# Editing a minibinder against an Enterobacteriaceae lysozyme

The surface of Enterobacteriaceae lysozyme covered here combined helices, short strands and loops. It included acidic side chains, a few hydrophobic residues, several glycines and a scattering of lysines. The binder was an 88-residue miniprotein.

Target sequence: MSIETDVIELLKKLEGTKQYQTKMKYFRNGMFHIYKDSEGFETIGYGHLVKQSERSKFVNGITEQQADQLLLVDYQKAKRDADSFNLDLPERWNALVSILVFQLGKAGYSKFVKHLAALKNRNYATAIVELKNSKLYQQTPNRIDQLLYWVTN

Starting binder: SEELLKMIKEGKDEAEEIVRAENEGYEVIDVDTDVLELNPEKKTIVIEAKATIKNEDGEEIRKYRIKLLARKHRGELEAQLKEFKRLN

Here is the predicted structure of the unmutated complex.
């Protein structure tokens, strides 16, 4: 499978799979529908925030292909932001950086100074240690461990 | 604080986008935005927007009260419409 295919599947698990969304009745009648997330924000597909300018396109639901396209566009922005760090890593490590930027944003990820410095020097063991010394890891240890397993295997 | 300034900027930008979309099909010369209320605890901002519309008979000012919810999503401050009311 391609790296991009693997990343998209990981992001779907992060944002809520179709099976989860079927259980929650966000996916119904073959379509993803607008729902409110835990903070009251209108959301559709795989964690896409509904902008007012887009709302009319989504009010009757969207197909799985449209939800996949929204996720891909959202991920491509994160990938461009991740590329701006100029780390030039092995493919799976670049993907990990893109996933972390997807979750945290460029500014949020940039605060991981020791982790980033380790990556710049290709010190992957140190980069792992510094990522695990983060509040992100404390909050979602299983998720980060799965990402790190995927990257190192 | 820098976070409050970002909330104001994002709220004003989103309010302008909403008002321009509401007036699609008209010649919108300008959209002026003022913050009426800011509540960092509830993560809400209320903006008065004034759109200057040019038509054959001159200029018209359309006023709106816009309440937005702002929160971080994937590390970026985003604003989403909660209330929208034309004032005139």
């Amino acid at each position: 499978m391609s790296i991009e295919t693997d990343v998209i599947e990981l992001l779907k698990k992060l944002e809520g799979t179709k099976q989860y969304q079927t259980k929650m009745k966000y996916f119904r009648n073959g379509m993803f529908h607008i729902y409110k997330d835990s903070e009251g924000f209108e959301t559709i597909g795989y964690g896409h925030l509904v902008k007012q300018s887009e709302r009319s396109k989504f009010v009757n639901g969207i197909t799985e292909q449209q939800a996949d396209q929204l996720l891909l566009v959202d991920y491509q922005k994160a990938k461009r932001d991740a590329d701006s760090f100029n780390l030039d890593l092995p493919e799976r490590w670049n993907a990990l950086v893109s996933i972390l930027v997807f979750q945290l944003g460029k500014a949020g990820y940039s605060k991981f100074v020791k982790h980033l410095a380790a990556l710049k020097n290709r010190n992957y063991a140190t980069a792992i240690v510094e990522l695990k010394n983060s509040k992100l890891y404390q909050q979602t240890p299983n998720r980060i461990d799965q990402l790190l397993y995927w990257v190192t295997n | 604080s820098e976070e409050l300034l970002k909330m104001i900027k994002e709220g004003k930008d989103e309010a302008e986008e909403i008002v321009r979309a509401e007036n699609e099909g008209y010649e919108v010369i300008d959209v002026d935005t003022d913050v009426l209320e800011l509540n960092p605890e509830k993560k809400t901002i209320v903006i008065e927007a004034k759109a200057t519309i040019k038509n054959e008979d001159g200029e018209e000012i359309r006023k709106y009260r816009i309440k937005l919810l702002a929160r971080k999503h994937r590390g970026e401050l985003e604003a989403q419409l909660k209330e929208f009311k034309r004032l005139n």

All structures and outcomes below were predicted by computation, and none was measured in the lab. Each design was made from the best one so far, called the parent sequence, and compared with it. Edits always refer to the binder.

## Design 1: Arg71Ser and Gln80Glu

Arg71Ser with Gln80Glu ranked lower than the starting binder. The edits removed a positive charge from the third strand and added a negative one to the fourth. Neither sequence could be placed reliably on the target, so no contacts explained the difference, and the start remained the parent sequence.

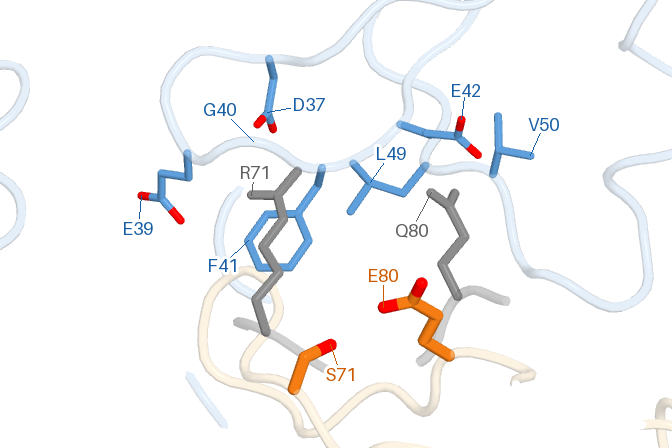
Arg71Ser and Gln80Glu are shown with old side chains in gray, new ones in orange and target residues, including Glu39, Gly40 and Phe41, in blue. The close-ups each come from a single predicted structure, whose polar contacts are dashed; only those that persist from model to model count as bonds in the text.

## Design 2: Ala70Glu, Arg71Tyr, His73Lys and Glu78Leu

The combination of Ala70Glu, Arg71Tyr, His73Lys and Glu78Leu underperformed in silico and was dropped. The first three edits lay in the third strand and the last in the fourth. The binding mode remained uncertain, leaving the decline without a structural explanation.

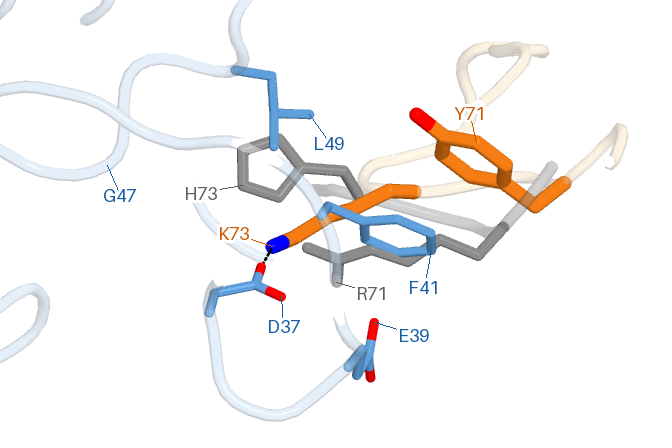
His73Lys and Arg71Tyr appear with target Asp37, Glu39, Phe41, Gly47 and Leu49.

## Design 3: Ile18Tyr, Gly75His, Gln80Asn and Leu81Asn

Ile18Tyr, Gly75His, Gln80Asn and Leu81Asn gave a poorer predicted binder. They put rings into the first helix and the loop between the third and fourth strands, and short amides into the fourth strand. Again there was no trustworthy interface to interpret, and the starting sequence stayed.

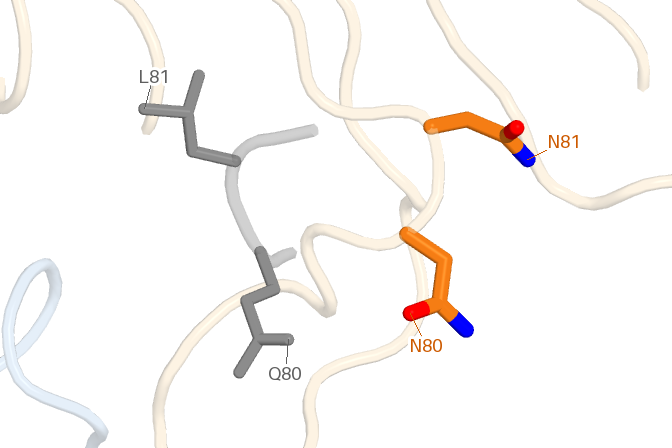
Gln80Asn and Leu81Asn are shown with the old binder laid onto the new pose and no target residue near enough to draw.

## Design 4: Glu17Ala, Thr33Val, His73Phe and Arg74Lys

With Glu17Ala, Thr33Val, His73Phe and Arg74Lys, predicted binding was far stronger, and this became the parent sequence. A defined interface emerged where there had been none to trust.

From the binder's loop, Lys74 formed a salt bridge with target Glu15, hydrogen bonded to the backbone of target Gly47 and lay against target Phe102 and Gln103. Its own backbone bonded to that of target Gly105. Lysine suits such a site because its flexible carbon chain can pack while its charged tip reaches oxygen atoms. Next to it, binder Phe73 rested on the target's hydrophobic Phe41 and Leu49.

Binder Ala17 only grazed target Ser53, and Val33 in the first strand made no lasting contact. Phe73 and Lys74 therefore seemed the likeliest contributors, although no edit was tested alone.

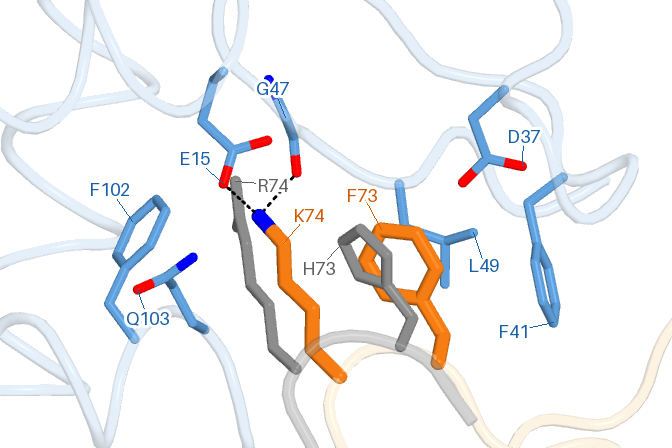
Arg74Lys and His73Phe are drawn among target residues including Glu15, Phe41, Gly47, Leu49 and Gln103.

## Design 5: Glu10Asp, Arg71Lys, Glu76Phe and Leu81Arg

Together, Glu10Asp, Arg71Lys, Glu76Phe and Leu81Arg were predicted to be very harmful and were not kept. In the parent sequence, Glu10 had formed a salt bridge with target Lys51, while Arg71 had bonded to the backbone of target Glu39 and leaned on target Phe41. Binder Leu81 had touched target Gln52, and binder Glu76 had skimmed target Gly105 and Lys106.

The variant had no reliable placement. Even charge-preserving swaps may have contributed, since aspartate is shorter than glutamate and lysine lacks arginine's flat head.

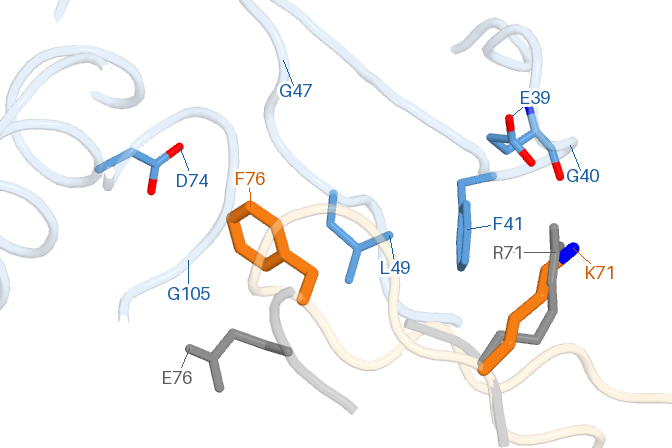
Glu76Phe and Arg71Lys are overlaid on the parent's pose near target Glu39, Phe41 and Gly105.

## Design 6: Lys72Leu and Gly75Gln

The design carrying Lys72Leu and Gly75Gln ranked far lower and was discarded. Binder Lys72 had sat near the like charge of target Lys111, and binder Gly75 had shared a backbone hydrogen bond with target Leu104. Despite the removal of a possible repulsion, the complex became uncertain. Glycine permits backbone angles that strain other residues, so the loop may have needed it, but the two effects could not be separated.

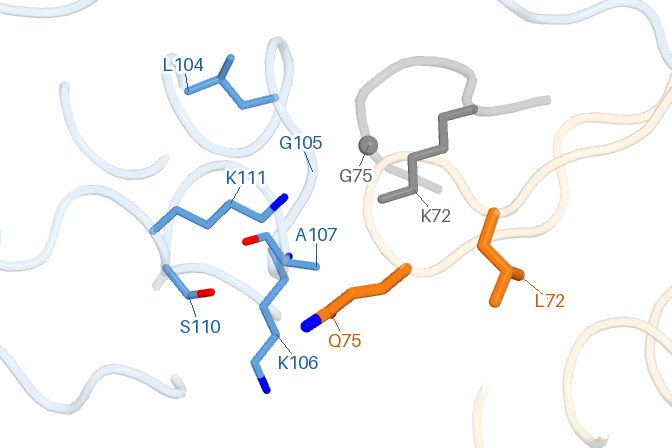
Gly75Gln and Lys72Leu are superimposed on the parent's pose beside target Leu104, Gly105 and Lys111.

## Design 7: Glu14Asp, Phe73Leu and Gln80Asn

Glu14Asp, Phe73Leu and Gln80Asn made predicted binding much weaker, so the parent sequence stood. Binder Glu14 had hydrogen bonded to the side chain and backbone of target Ser53, and binder Phe73 had covered target Phe41 and Leu49. Binder Gln80 had only brushed target Gly40. Each replacement was smaller, and lost reach could explain why no dependable interface remained.

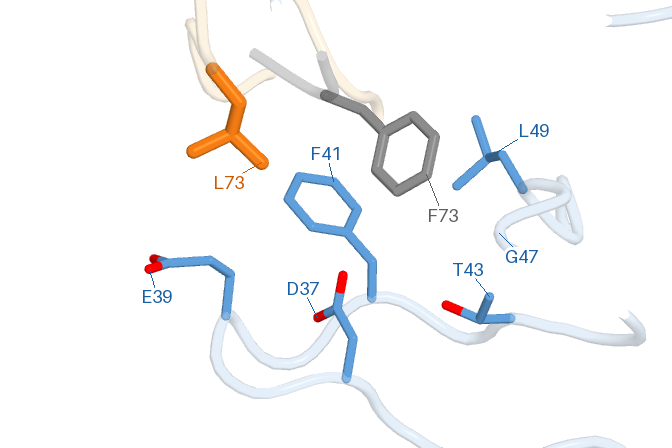
Phe73Leu is laid onto the parent's pose with target Asp37, Phe41 and Leu49 nearby.

## Design 8: Ala21Tyr and Lys74Leu

Pairing Ala21Tyr with Lys74Leu produced a far poorer predicted binder, which was set aside. Its position on the target was unresolved. Leucine could supply neither the salt bridge to target Glu15 nor the side-chain hydrogen bond to target Gly47. Tyrosine may also have been too bulky where the helical Ala21 had fitted against target Ser53.

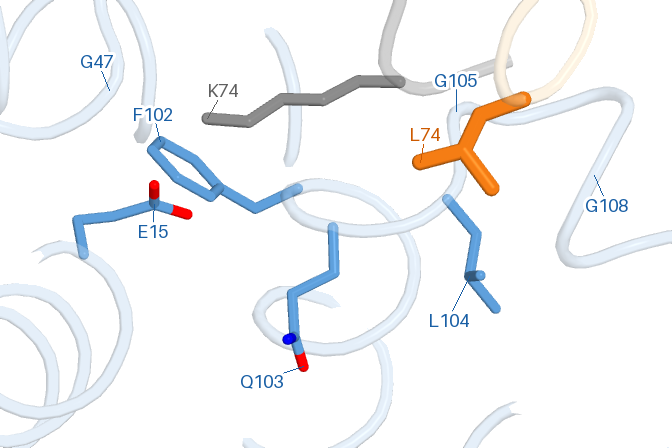
Lys74Leu is placed on the parent's pose among target Glu15, Gly47, Phe102 and Gln103.

## Design 9: Ile18Met and Arg71Met

Ile18Met plus Arg71Met underperformed heavily in silico, and neither was retained. Binder Ile18 had nestled against target Gln52 and Ser53. Methionine kept that position nonpolar but made it more flexible, and at position 71 it could not reproduce arginine's hydrogen bond to the backbone of target Glu39. Either change might have cost the design its defined binding mode.

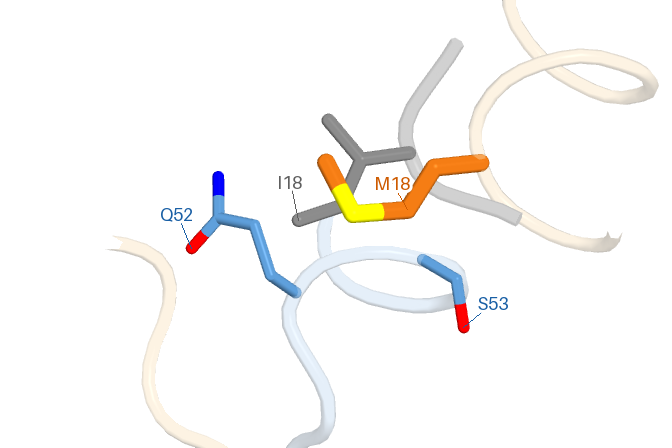
Ile18Met is shown beside target Gln52 and Ser53.

## Design 10: Ile29Leu and Asp57Asn

Ile29Leu with Asp57Asn outperformed the parent sequence in silico, and both edits were carried forward. One reshaped a hydrophobic side chain in the first strand, and the other removed a negative charge from a loop. Neither position contacted the target consistently before or after, so the contacts did not explain the gain.

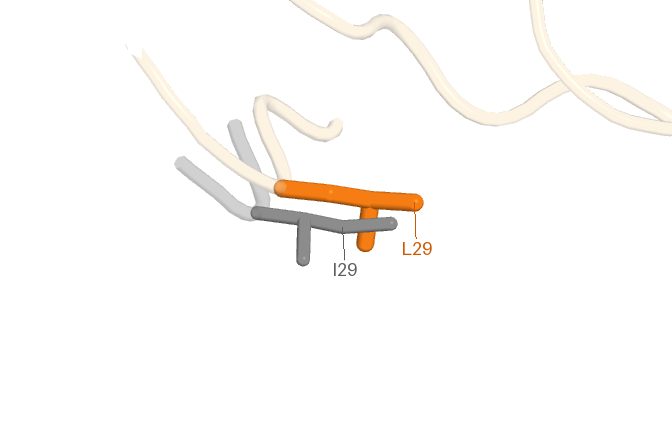
Ile29Leu is shown with no target residue close enough to draw.

## Design 11: Ala17Asp, Lys72Ile, Lys74Arg and Gln80Glu

After Ala17Asp, Lys72Ile, Lys74Arg and Gln80Glu, the design ranked far lower, leaving the parent sequence unchanged. Of the residues replaced, Lys74 had been the most engaged, reaching target Glu15, Gly47, Gln103 and Gly105. Like the starting binder, this variant had arginine at 74 and could not be placed with confidence, suggesting that the broader head fitted poorly. Both also had an acid at 17, however, so arginine was not the only suspect.

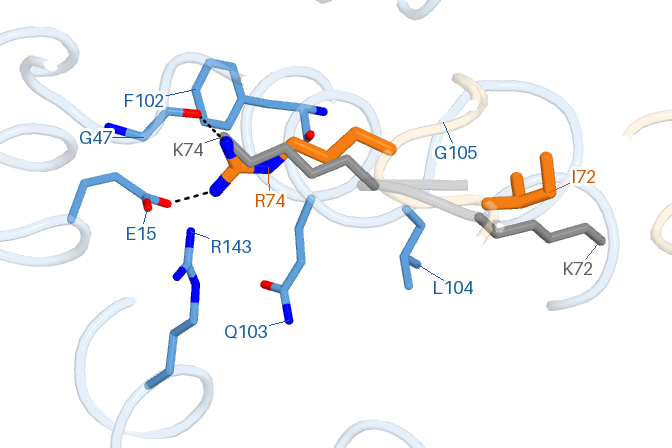
Lys74Arg and Lys72Ile appear with target residues including Glu15, Gly47, Gln103 and Arg143.

## Design 12: Phe73Ile, Lys74Ser, Gly75Ser and Leu81Ser

Phe73Ile, Lys74Ser, Gly75Ser and Leu81Ser were predicted to be severely harmful as a group and were rejected. They removed the ring on target Phe41 and Leu49, the charge paired with target Glu15, the loop glycine and the leucine against target Gln52. No credible complex remained, plausibly because several supports went at once.

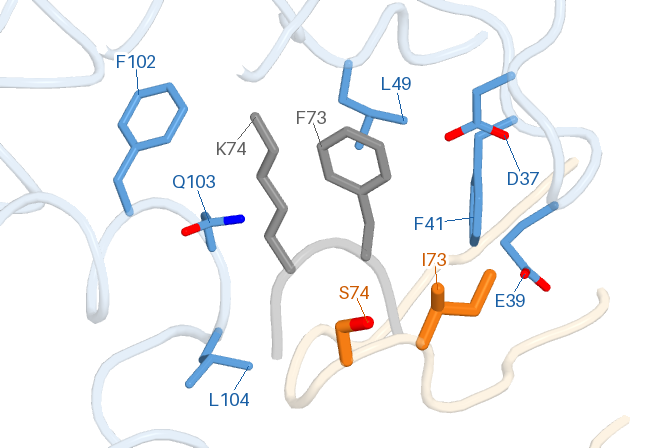
Lys74Ser and Phe73Ile are overlaid on the parent's pose near target Phe41, Leu49, Phe102 and Gln103.

## Design 13: Leu68Phe, Glu78Val and Leu81Val

Leu68Phe, Glu78Val and Leu81Val yielded a better predicted binder, which became the parent sequence. In the fourth strand, Glu78 had touched target Leu49 and formed a salt bridge with target Lys51. Val78 gave up that bridge but met both target Phe41 and Leu49, joining binder Phe73 on the hydrophobic patch.

Binder Val81 kept the contact with target Gln52, while position 68 still had no steady partner on the target. Fuller coverage of the patch and valine's preference for strands may both have helped, though the edits were not isolated.

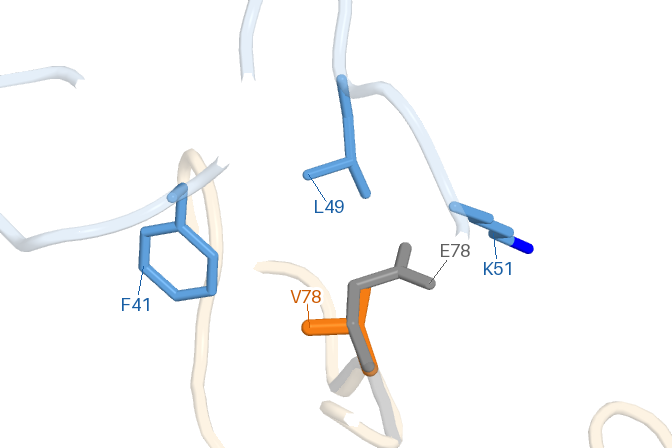
Glu78Val is drawn with target Phe41, Leu49 and Lys51.

## Design 14: Ile18Gln and Phe73Tyr

With Ile18Gln and Phe73Tyr, predicted binding was far weaker, and the edits were dropped. This time the interface stayed defined. Binder Tyr73 still lay on target Phe41 and Leu49 and added a hydrogen bond to the backbone of target Gly47. Binder Lys74 regained a contact with target Phe102 that the parent sequence lacked.

On the helix, however, Gln18 kept target Gln52 but lost target Ser53, and Glu14 no longer rested against target Lys51. Looser helix packing, or the cost of burying a hydroxyl, may have outweighed the added hydrogen bond.

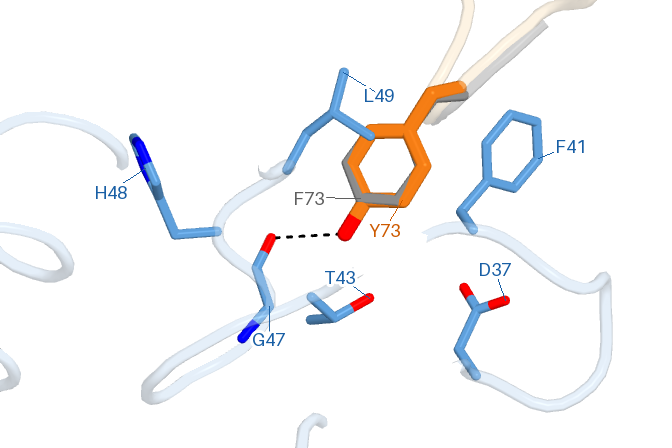
Phe73Tyr is shown with target residues including Asp37, Phe41, Gly47 and Leu49.

## Design 15: Lys72Phe, Phe73Leu and Val78Ala

Lys72Phe, Phe73Leu and Val78Ala underperformed by a wide margin in silico and were not adopted. The first edit removed the like charge near target Lys111, while the others shrank two side chains covering target Phe41 and Leu49. Thinner coverage of that patch was a plausible reason why the binder no longer had a clear placement.

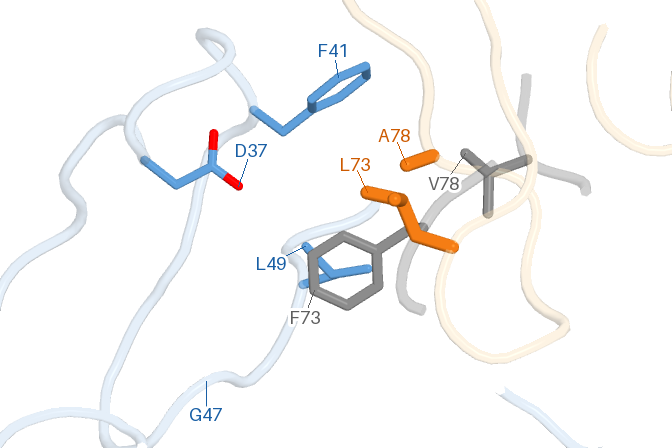
Phe73Leu and Val78Ala appear beside target Asp37, Phe41, Gly47 and Leu49.

## Design 16: Glu14Lys and Ala17Val

Glu14Lys with Ala17Val ranked far below the parent sequence, which was retained. Binder Glu14 had lain against target Lys51 and hydrogen bonded to target Gln52 and Ser53. Lysine's charged tip cannot accept hydrogen bonds and may have been repelled by target Lys51, while valine added bulk near target Ser53. With no reliable complex for the variant, these remained inferences.

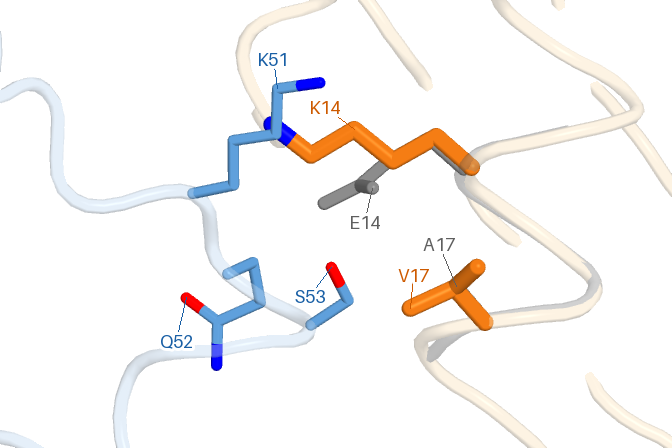
Glu14Lys and Ala17Val are laid onto the parent's pose by target Lys51, Gln52 and Ser53.

## The resulting binder

Design 13 was the best overall and ranked far higher than the start, with a confidently predicted interface. It carried Glu17Ala, Ile29Leu, Thr33Val, Asp57Asn, Leu68Phe, His73Phe, Arg74Lys, Glu78Val and Leu81Val.

Final binder: SEELLKMIKEGKDEAEAIVRAENEGYEVLDVDVDVLELNPEKKTIVIEAKATIKNENGEEIRKYRIKFLARKFKGELVAQVKEFKRLN

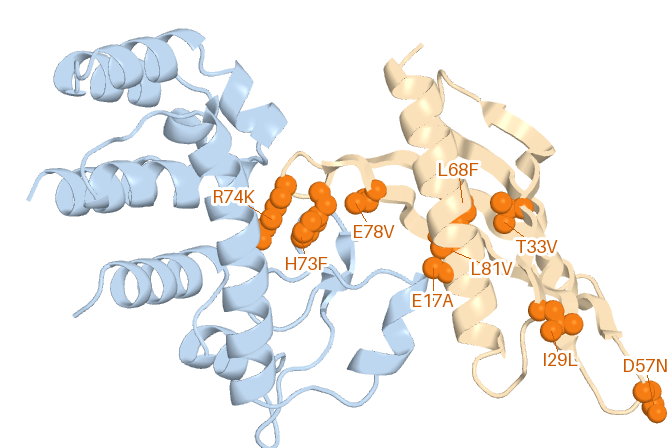
The final complex is shown with the target in pale blue, the binder in pale orange and side chains that differ from the start as orange spheres.

## What this target wanted from a binder

Because edits always came in groups, preferences at single positions were inferred. The predictions favored a binder loop with lysine at 74, reaching target Glu15 and Gly47, and glycine at 75, with the loop's backbone bonded to target Leu104 and Gly105. They favored phenylalanine at 73 and a compact hydrophobic residue such as valine at 78 over target Phe41 and Leu49, flanked by arginine at 71 bonding to the backbone of target Glu39.

Along target Lys51 to Ser53, the favored binder offered a long hydrogen bond acceptor in Glu14, small side chains in Ala17 and Ala21, and branched nonpolar ones in Ile18 and Val81.

The predictions disfavored every design that replaced binder Glu14, Ile18, Arg71, Phe73, Lys74 or Gly75, even with a close chemical relative. Binder Lys72 and Glu76 remained near like charges on target Lys111 and Asp81, but designs that replaced them alongside other edits also fared much worse. The main things to avoid were shrinking the cover over the hydrophobic patch, altering the lysine and glycine of the loop, and trading nonpolar side chains at the interface for polar ones.